Mutating a nanobody against PduA

The only phenylalanine in the target sits on a sheet of strands, among aliphatic side chains and two glutamates, at the site this nanobody is modelled to cover. The target is the propanediol utilization protein PduA from Bacillota. All structures and effects described here come from structure prediction, and no binding has been measured.

Target sequence: MQALGFIETRSLTASIEASDVMTKTADVWVVGTEKIGSGLVNVVIQGDVDAVTAAVKAGEAVAKEIGEVYAVNVIPRPHDDIAKILPSI

Starting nanobody: EVQLVESGGGLVQPGGSLRLSCAASGFSDYYLLDIHWVRRAPGKGEELVARILSYDGSTYYADSVKGRFTISADISKNTAYLQMNSLRVEDTAVYYCARGTVGYDSSGNWKLTYHWGQGTLVTVSS

Here is the predicted structure of the unmutated complex.
Amino acid sequence: MQALGFIETRSLTASIEASDVMTKTADVWVVGTEKIGSGLVNVVIQGDVDAVTAAVKAGEAVAKEIGEVYAVNVIPRPHDDIAKILPSI
Amino acid sequence: EVQLVESGGGLVQPGGSLRLSCAASGFSDYYLLDIHWVRRAPGKGEELVARILSYDGSTYYADSVKGRFTISADISKNTAYLQMNSLRVEDTAVYYCARGTVGYDSSGNWKLTYHWGQGTLVTVSS
């Protein structure tokens, strides 16, 4: 199972630069990019957990130089989290 | 089949409250990334109102609604909510919920997809 990483930024430009850096830093590839409104953009990547972790760290660093980063996460075992609903209850 | 159904819109006076609901079904095979509420007022573009992440429950609110609106979810009902308090005329809009999901295809590749509801109208007027 591949790990997932994601970065949420406030800037299309930051998301593009983060995606470029992430794919150049490690053996990962972009699952998807989506603008969710008000300049917020989600970028999701996949790869093995070490690659995703390194990529997200590098992508976050470059995105912070360009704009705001609202969230960064690595999900090493998304199989156990599939169909996961929000943690509040 | 995936479905999102918004409800709870209506006509309310300034200072009033409404709670919007976004009921989901058909998402059992998908990793939920986020839920967000977007509004579209007449003659205006789309505005992200609030977003909650599934992983850690962290929230984002537009400055225009901070302190007045609260996004939440009820796991047992597979439903997200937007509690809107101290409503103002400028909050008048059609409100849409959206749900970002990631799932495997048959080749083992992840796919990010955003699903949208049909929208619910909120009118704030005296």

Residues are numbered sequentially along each chain, without an antibody numbering scheme. Each variant is compared with the parent sequence, meaning the best design so far.

Variant 1. Y114H changes a CDR3 tyrosine that lies against target E34 and I36 and hydrogen-bonds to N42. The mutation is predicted to be advantageous and joins the parent sequence. The histidine gives up I36 and N42 but hydrogen-bonds to E34, suggesting that a smaller polar ring suits this acidic spot.

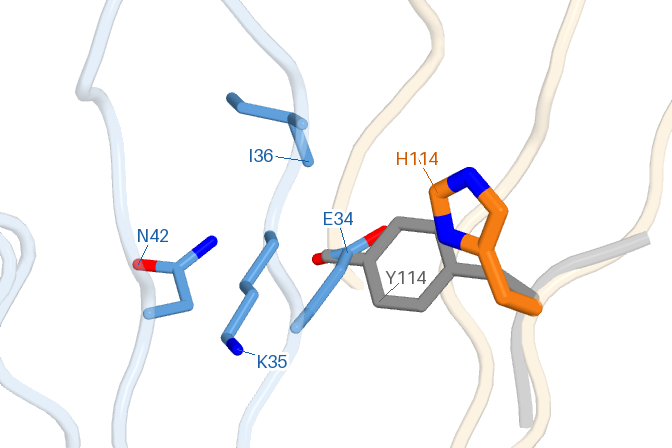
Y114H beside target E34, I36 and N42, with the old side chain gray, the new one orange and target residues blue. Throughout, dashed lines are the polar contacts of just the one model drawn; only those that persist from model to model count as bonds in the text.

Variant 2. Y31I/D34S alters CDR1, where Y31 touches target I75, and D34 hydrogen-bonds to target N42 near the like-charged E34. Predicted binding is weaker. No reliable pose emerges, so the loss cannot be traced to either mutation.

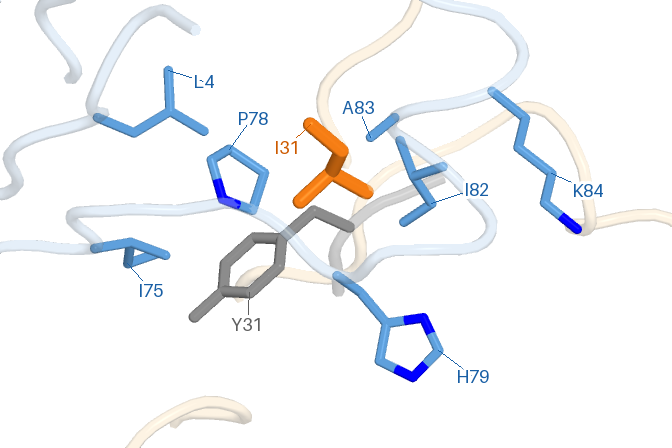
Y31I near target I75, P78 and I82.

Variant 3. I35K replaces a CDR1 isoleucine with no steady target contact. It is predicted to be highly damaging, and the complex is uncertain. This position usually faces the nanobody's core, where a charge could disturb the fold.

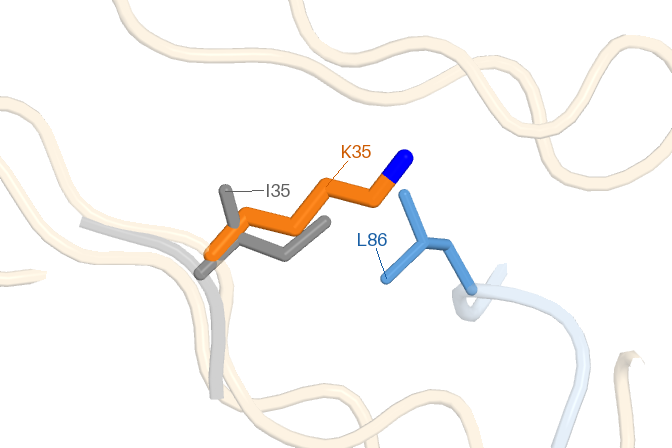
I35K laid onto the earlier design's pose, with target L86.

Variant 4. Y31F/D34S removes the hydroxyl from the ring touching target I75, along with the carboxylate bonded to target N42. The predicted effect is negative, with no dependable pose. D34S is shared with variant 2, which makes it a suspect, although neither variant isolates it.

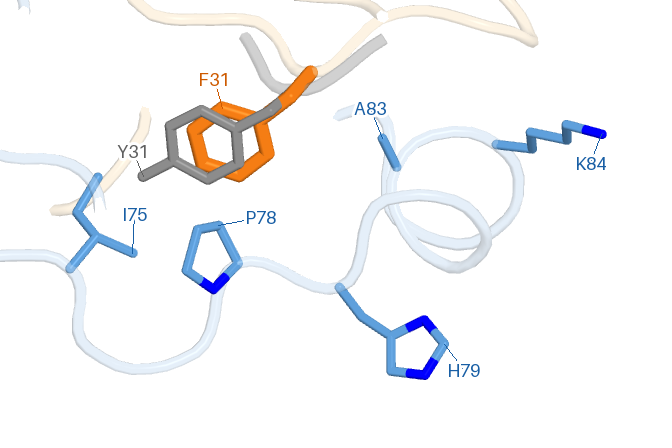
Y31F near target I75, P78 and H79.

Variant 5. L112F enlarges a CDR3 leucine resting on target G32, T33, E34 and V44. The variant is predicted to bind much more weakly. Its placement is unresolved, but a rigid ring may not fit so close to the strands.

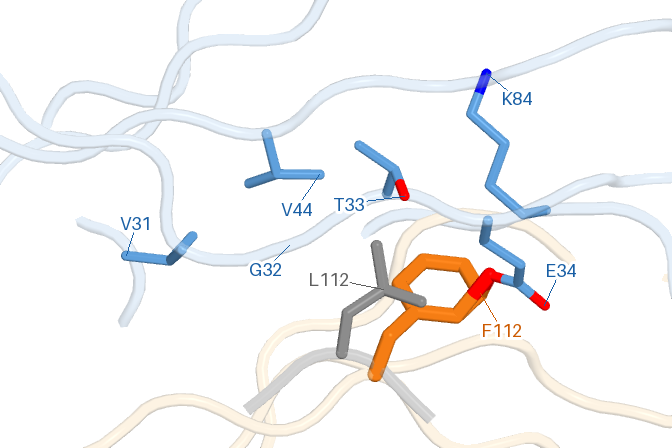
L112F with target G32, T33, E34 and V44.

Variant 6. G100L/T101V changes two CDR3 neighbours: G100, whose backbone hydrogen-bonds to target E34, and T101, which has no steady contact. Predicted binding is much stronger, and both mutations are carried forward. L100 lies against target E34 and N42, while V101 has no lasting partner. Binder H114 loses its hydrogen bond to E34 and gains contact with target I36, and binder D34 now sits near target E8. The leucine's added packing is a plausible cause, though the valine may help shape the loop.

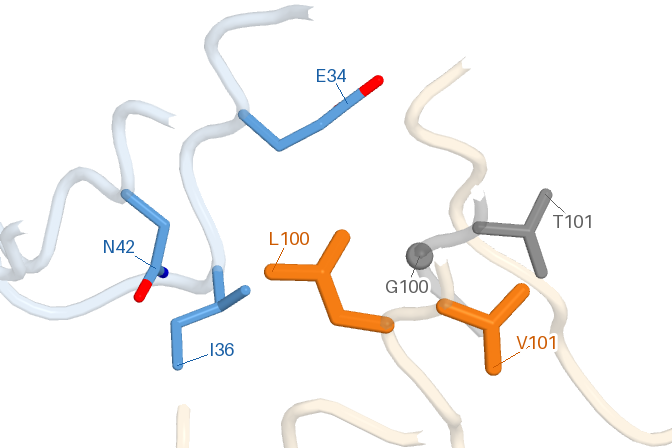
G100L/T101V with target E34, I36 and N42.

Variant 7. D29W puts tryptophan in place of a CDR1 aspartate that has no consistent target partner. The predicted effect is strongly negative. No trustworthy pose results, and the contacts offer no explanation.

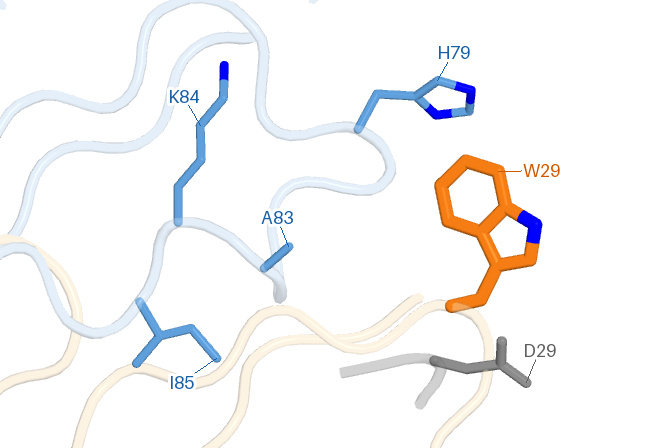
D29W near target H79, A83, K84 and I85.

Variant 8. L33F changes the CDR1 leucine that touches the target's phenylalanine, F6. It is predicted to be severely deleterious. The binder cannot be placed confidently, perhaps because the space beside F6 is too small for another ring.

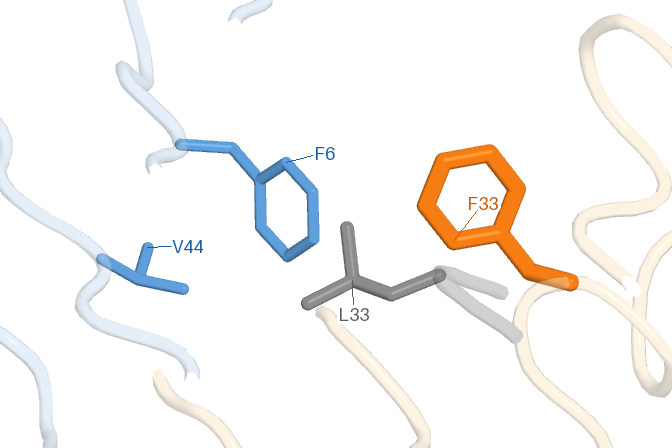
L33F laid onto the earlier design's pose, with target F6 and V44.

Variant 9. D29S/D34S removes two CDR1 charges, one without a steady contact and the other near target E8. The pair is predicted to be neutral and is not kept. Neither serine engages the target, and any relief of repulsion brings no net gain. Binder D34 already lacks its bond to target N42 in this parent sequence, which may make it easier to replace.

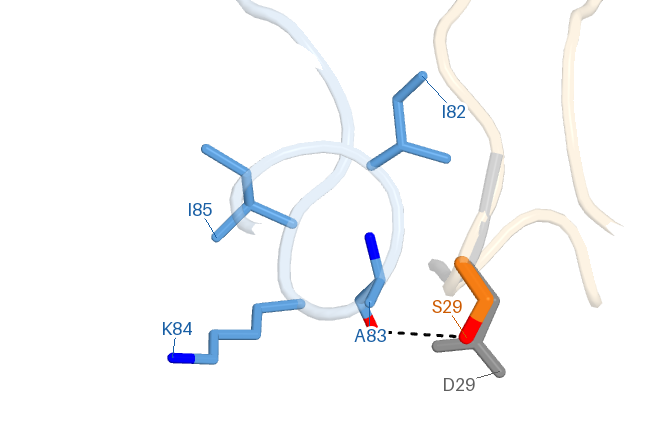
D29S near target I82, A83, K84 and I85.

Variant 10. Y31I/S54T replaces a tyrosine now touching target I75, I82 and I85, and a CDR2 serine that grazes target S88 and I89. The variant is predicted to bind more tightly and becomes the parent sequence. I31 meets target P78 and I82, T54 meets target L86, and binder Y60 gains a hydrogen bond to target R10. Both branched side chains plausibly suit the target's nonpolar C-terminal stretch, but their contributions cannot be separated.

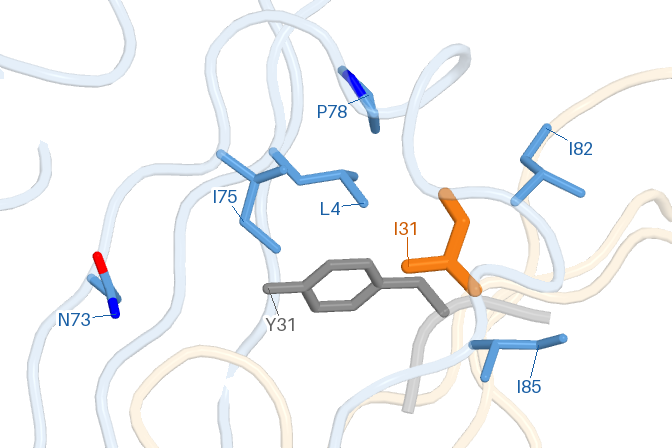
Y31I with target I75, P78, I82 and I85.

Variant 11. T54M/W110H alters the threonine on target L86 and a CDR3 tryptophan spanning target Q2, L4, V31, Q46 and P78. Together they are predicted to be damaging. M54 only brushes L86, and H110 keeps just V31 and Q46, so lost packing at either site could be responsible.

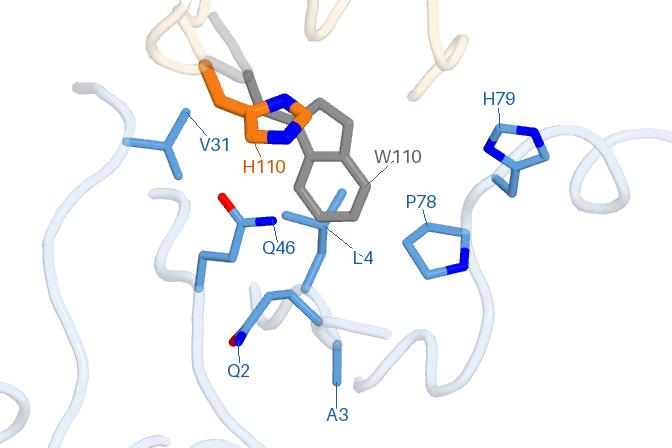
W110H with target Q2, L4, V31, Q46 and P78.

Variant 12. R51K/D56Q changes CDR2, where R51 forms a salt bridge with target E8 and touches I36, while D56 skims target N73. Predicted binding is far weaker, and the pose is uncertain. Lysine keeps the charge but may lack arginine's reach and hydrogen-bonding geometry, although D56Q could also contribute.

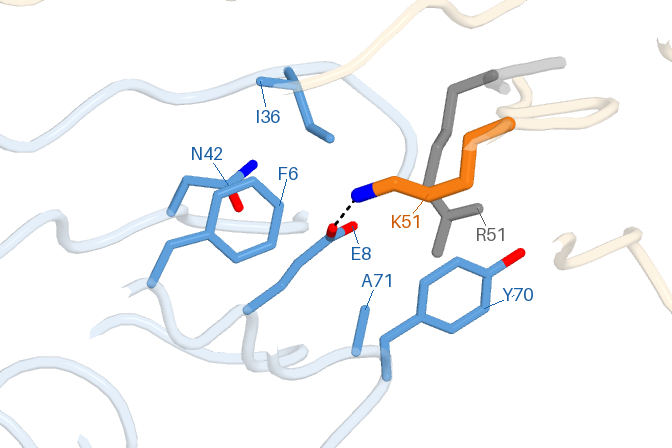
R51K with target E8, I36 and Y70.

Variant 13. L100K/Y104V replaces the leucine against target E34, I36 and N42, and a CDR3 tyrosine in marginal contact with target I82. The combination is predicted to be strongly deleterious. Without a reliable structure, one guess is that burying lysine costs more than the nearby glutamate repays.

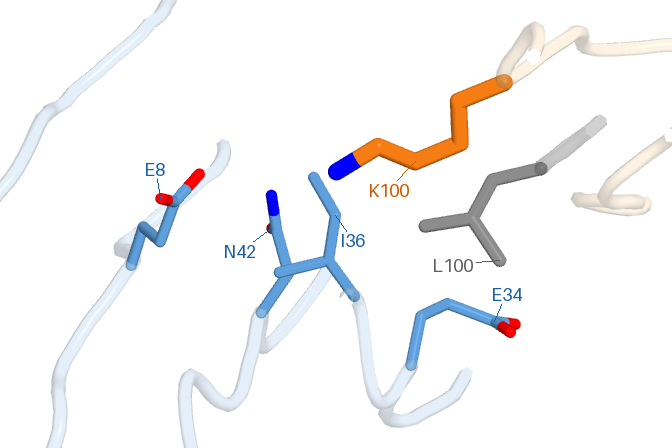
L100K with target E8, E34, I36 and N42.

Variant 14. Y55H shrinks a CDR2 ring lying on target N73 and I75. It is predicted to be tolerated, and the parent sequence stays as it is. Histidine retains N73 but loses I75, so the latter contact appears dispensable.

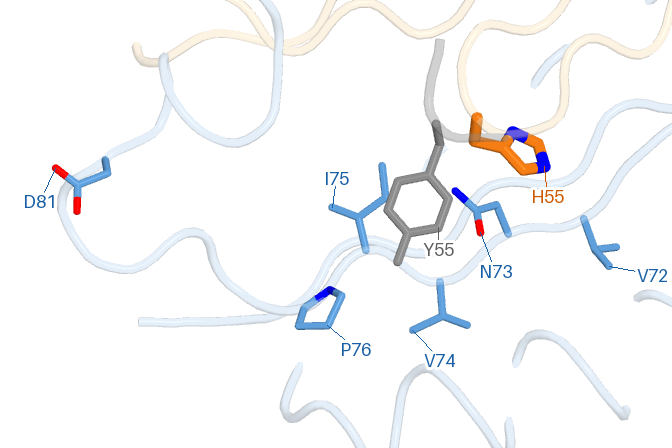
Y55H with target N73 and I75.

Variant 15. L33K/N109Y changes a leucine that now only grazes target V44 and I75, and a CDR3 asparagine without a steady contact. A large negative effect is predicted, with no credible pose. A charge facing nonpolar residues is a possible cause, but the new tyrosine cannot be excluded.

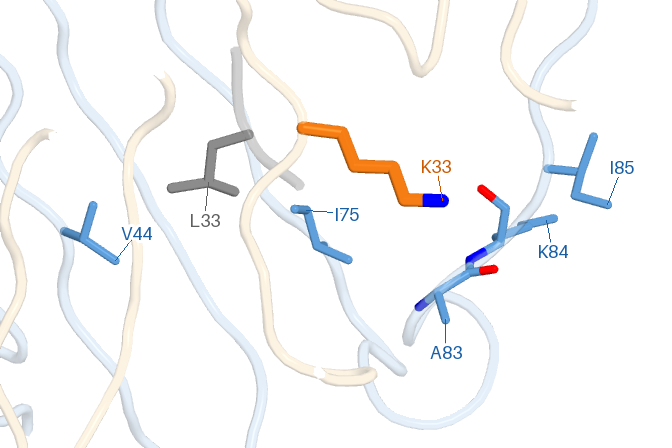
L33K laid onto the earlier design's pose, with target V44 and I75.

Variant 16. R51S shortens the arginine that pairs with target E8 and leans on I36. This variant is predicted to bind far more weakly. Serine loses both contacts and scarcely reaches target Y70. Because the mutation stands alone, it points to the arginine itself, probably through both its salt bridge and its packing.

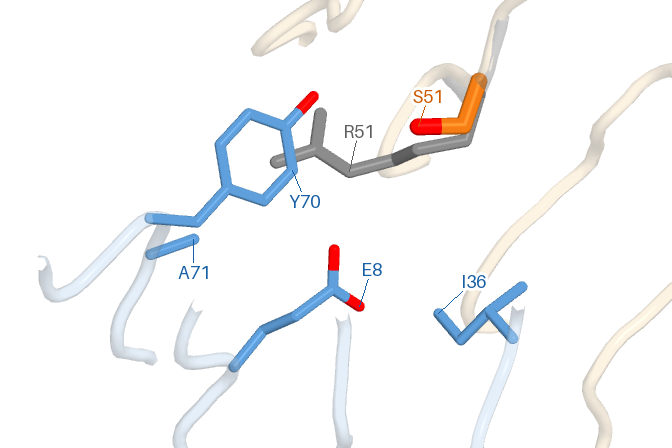
R51S with target E8, I36, Y70 and A71.

Variant 17. I31Y/H114Y restores two starting tyrosines. In the parent sequence, I31 touches target P78 and I82, while H114 touches target E34 and I36 and hydrogen-bonds to the K35 backbone. The reversal is predicted to be highly damaging. Y31 returns to target I75, I82 and I85, and Y114 keeps the packing without the hydrogen bond. Losing that bond may matter, in keeping with the preference for histidine in variant 1, but either mutation could contribute.

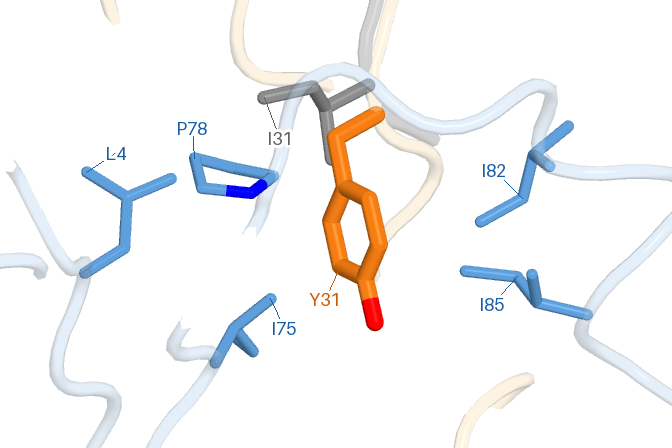
I31Y with target I75, P78, I82 and I85.

Variant 18. L112W/H114T changes the leucine lying along target V31 to E34 and V44, and the histidine contacting target E34, K35 and I36. Predicted binding falls sharply, and the arrangement of the complex is unclear. Crowding at binder position 112 would agree with variant 5, though removing the histidine may add to the cost.

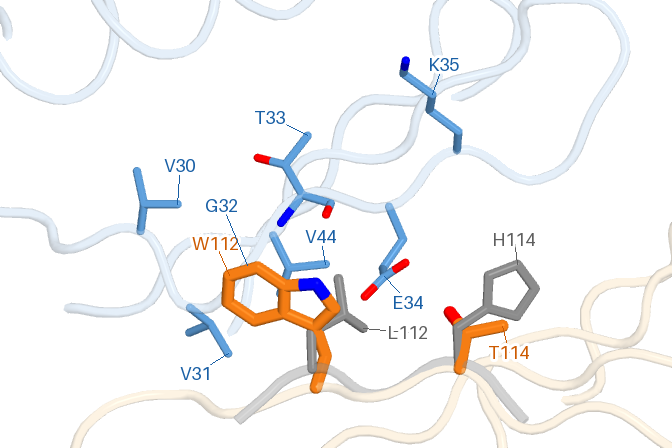
L112W/H114T laid onto the earlier design's pose, with target V31, E34, K35 and V44.

The best design is variant 10, which carries Y31I/S54T/G100L/T101V/Y114H. It is predicted to bind much more tightly than the starting nanobody, and its interface is modelled with moderate confidence.

Final sequence: EVQLVESGGGLVQPGGSLRLSCAASGFSDYILLDIHWVRRAPGKGEELVARILTYDGSTYYADSVKGRFTISADISKNTAYLQMNSLRVEDTAVYYCARLVVGYDSSGNWKLTHHWGQGTLVTVSS

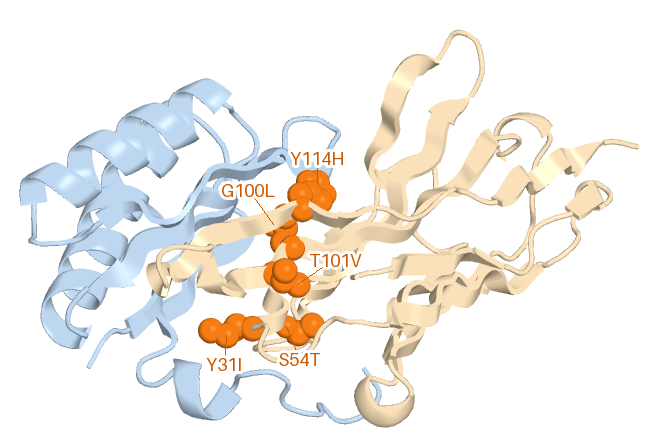
The final complex, with the target pale blue, the binder pale orange and side chains that differ from the start as orange spheres.

Against this target, the predictions favor broad nonpolar coverage of the sheet with a few well-placed polar groups. The clearest polar preferences are arginine at binder position 51, paired with target E8, and histidine at 114, beside target E34 and the K35 backbone. Leucine is favored over phenylalanine at binder positions 33 and 112.

On the less direct evidence of paired mutations, the predictions also favor leucine at binder position 100 over target E34, I36 and N42, and a broad aromatic at 110 across target L4, V31 and P78. Compact branched residues at 31 and 54 appear to suit target P78, I82 and L86. There is some freedom at binder position 55, which accepts histidine, and at 29 and 34, which accept serines together in a design carrying L100 and V101. The predictions argue against shortening binder R51, adding bulky rings at 29, 33 or 112, and placing lysine at 35 or, less certainly, at 33 or 100.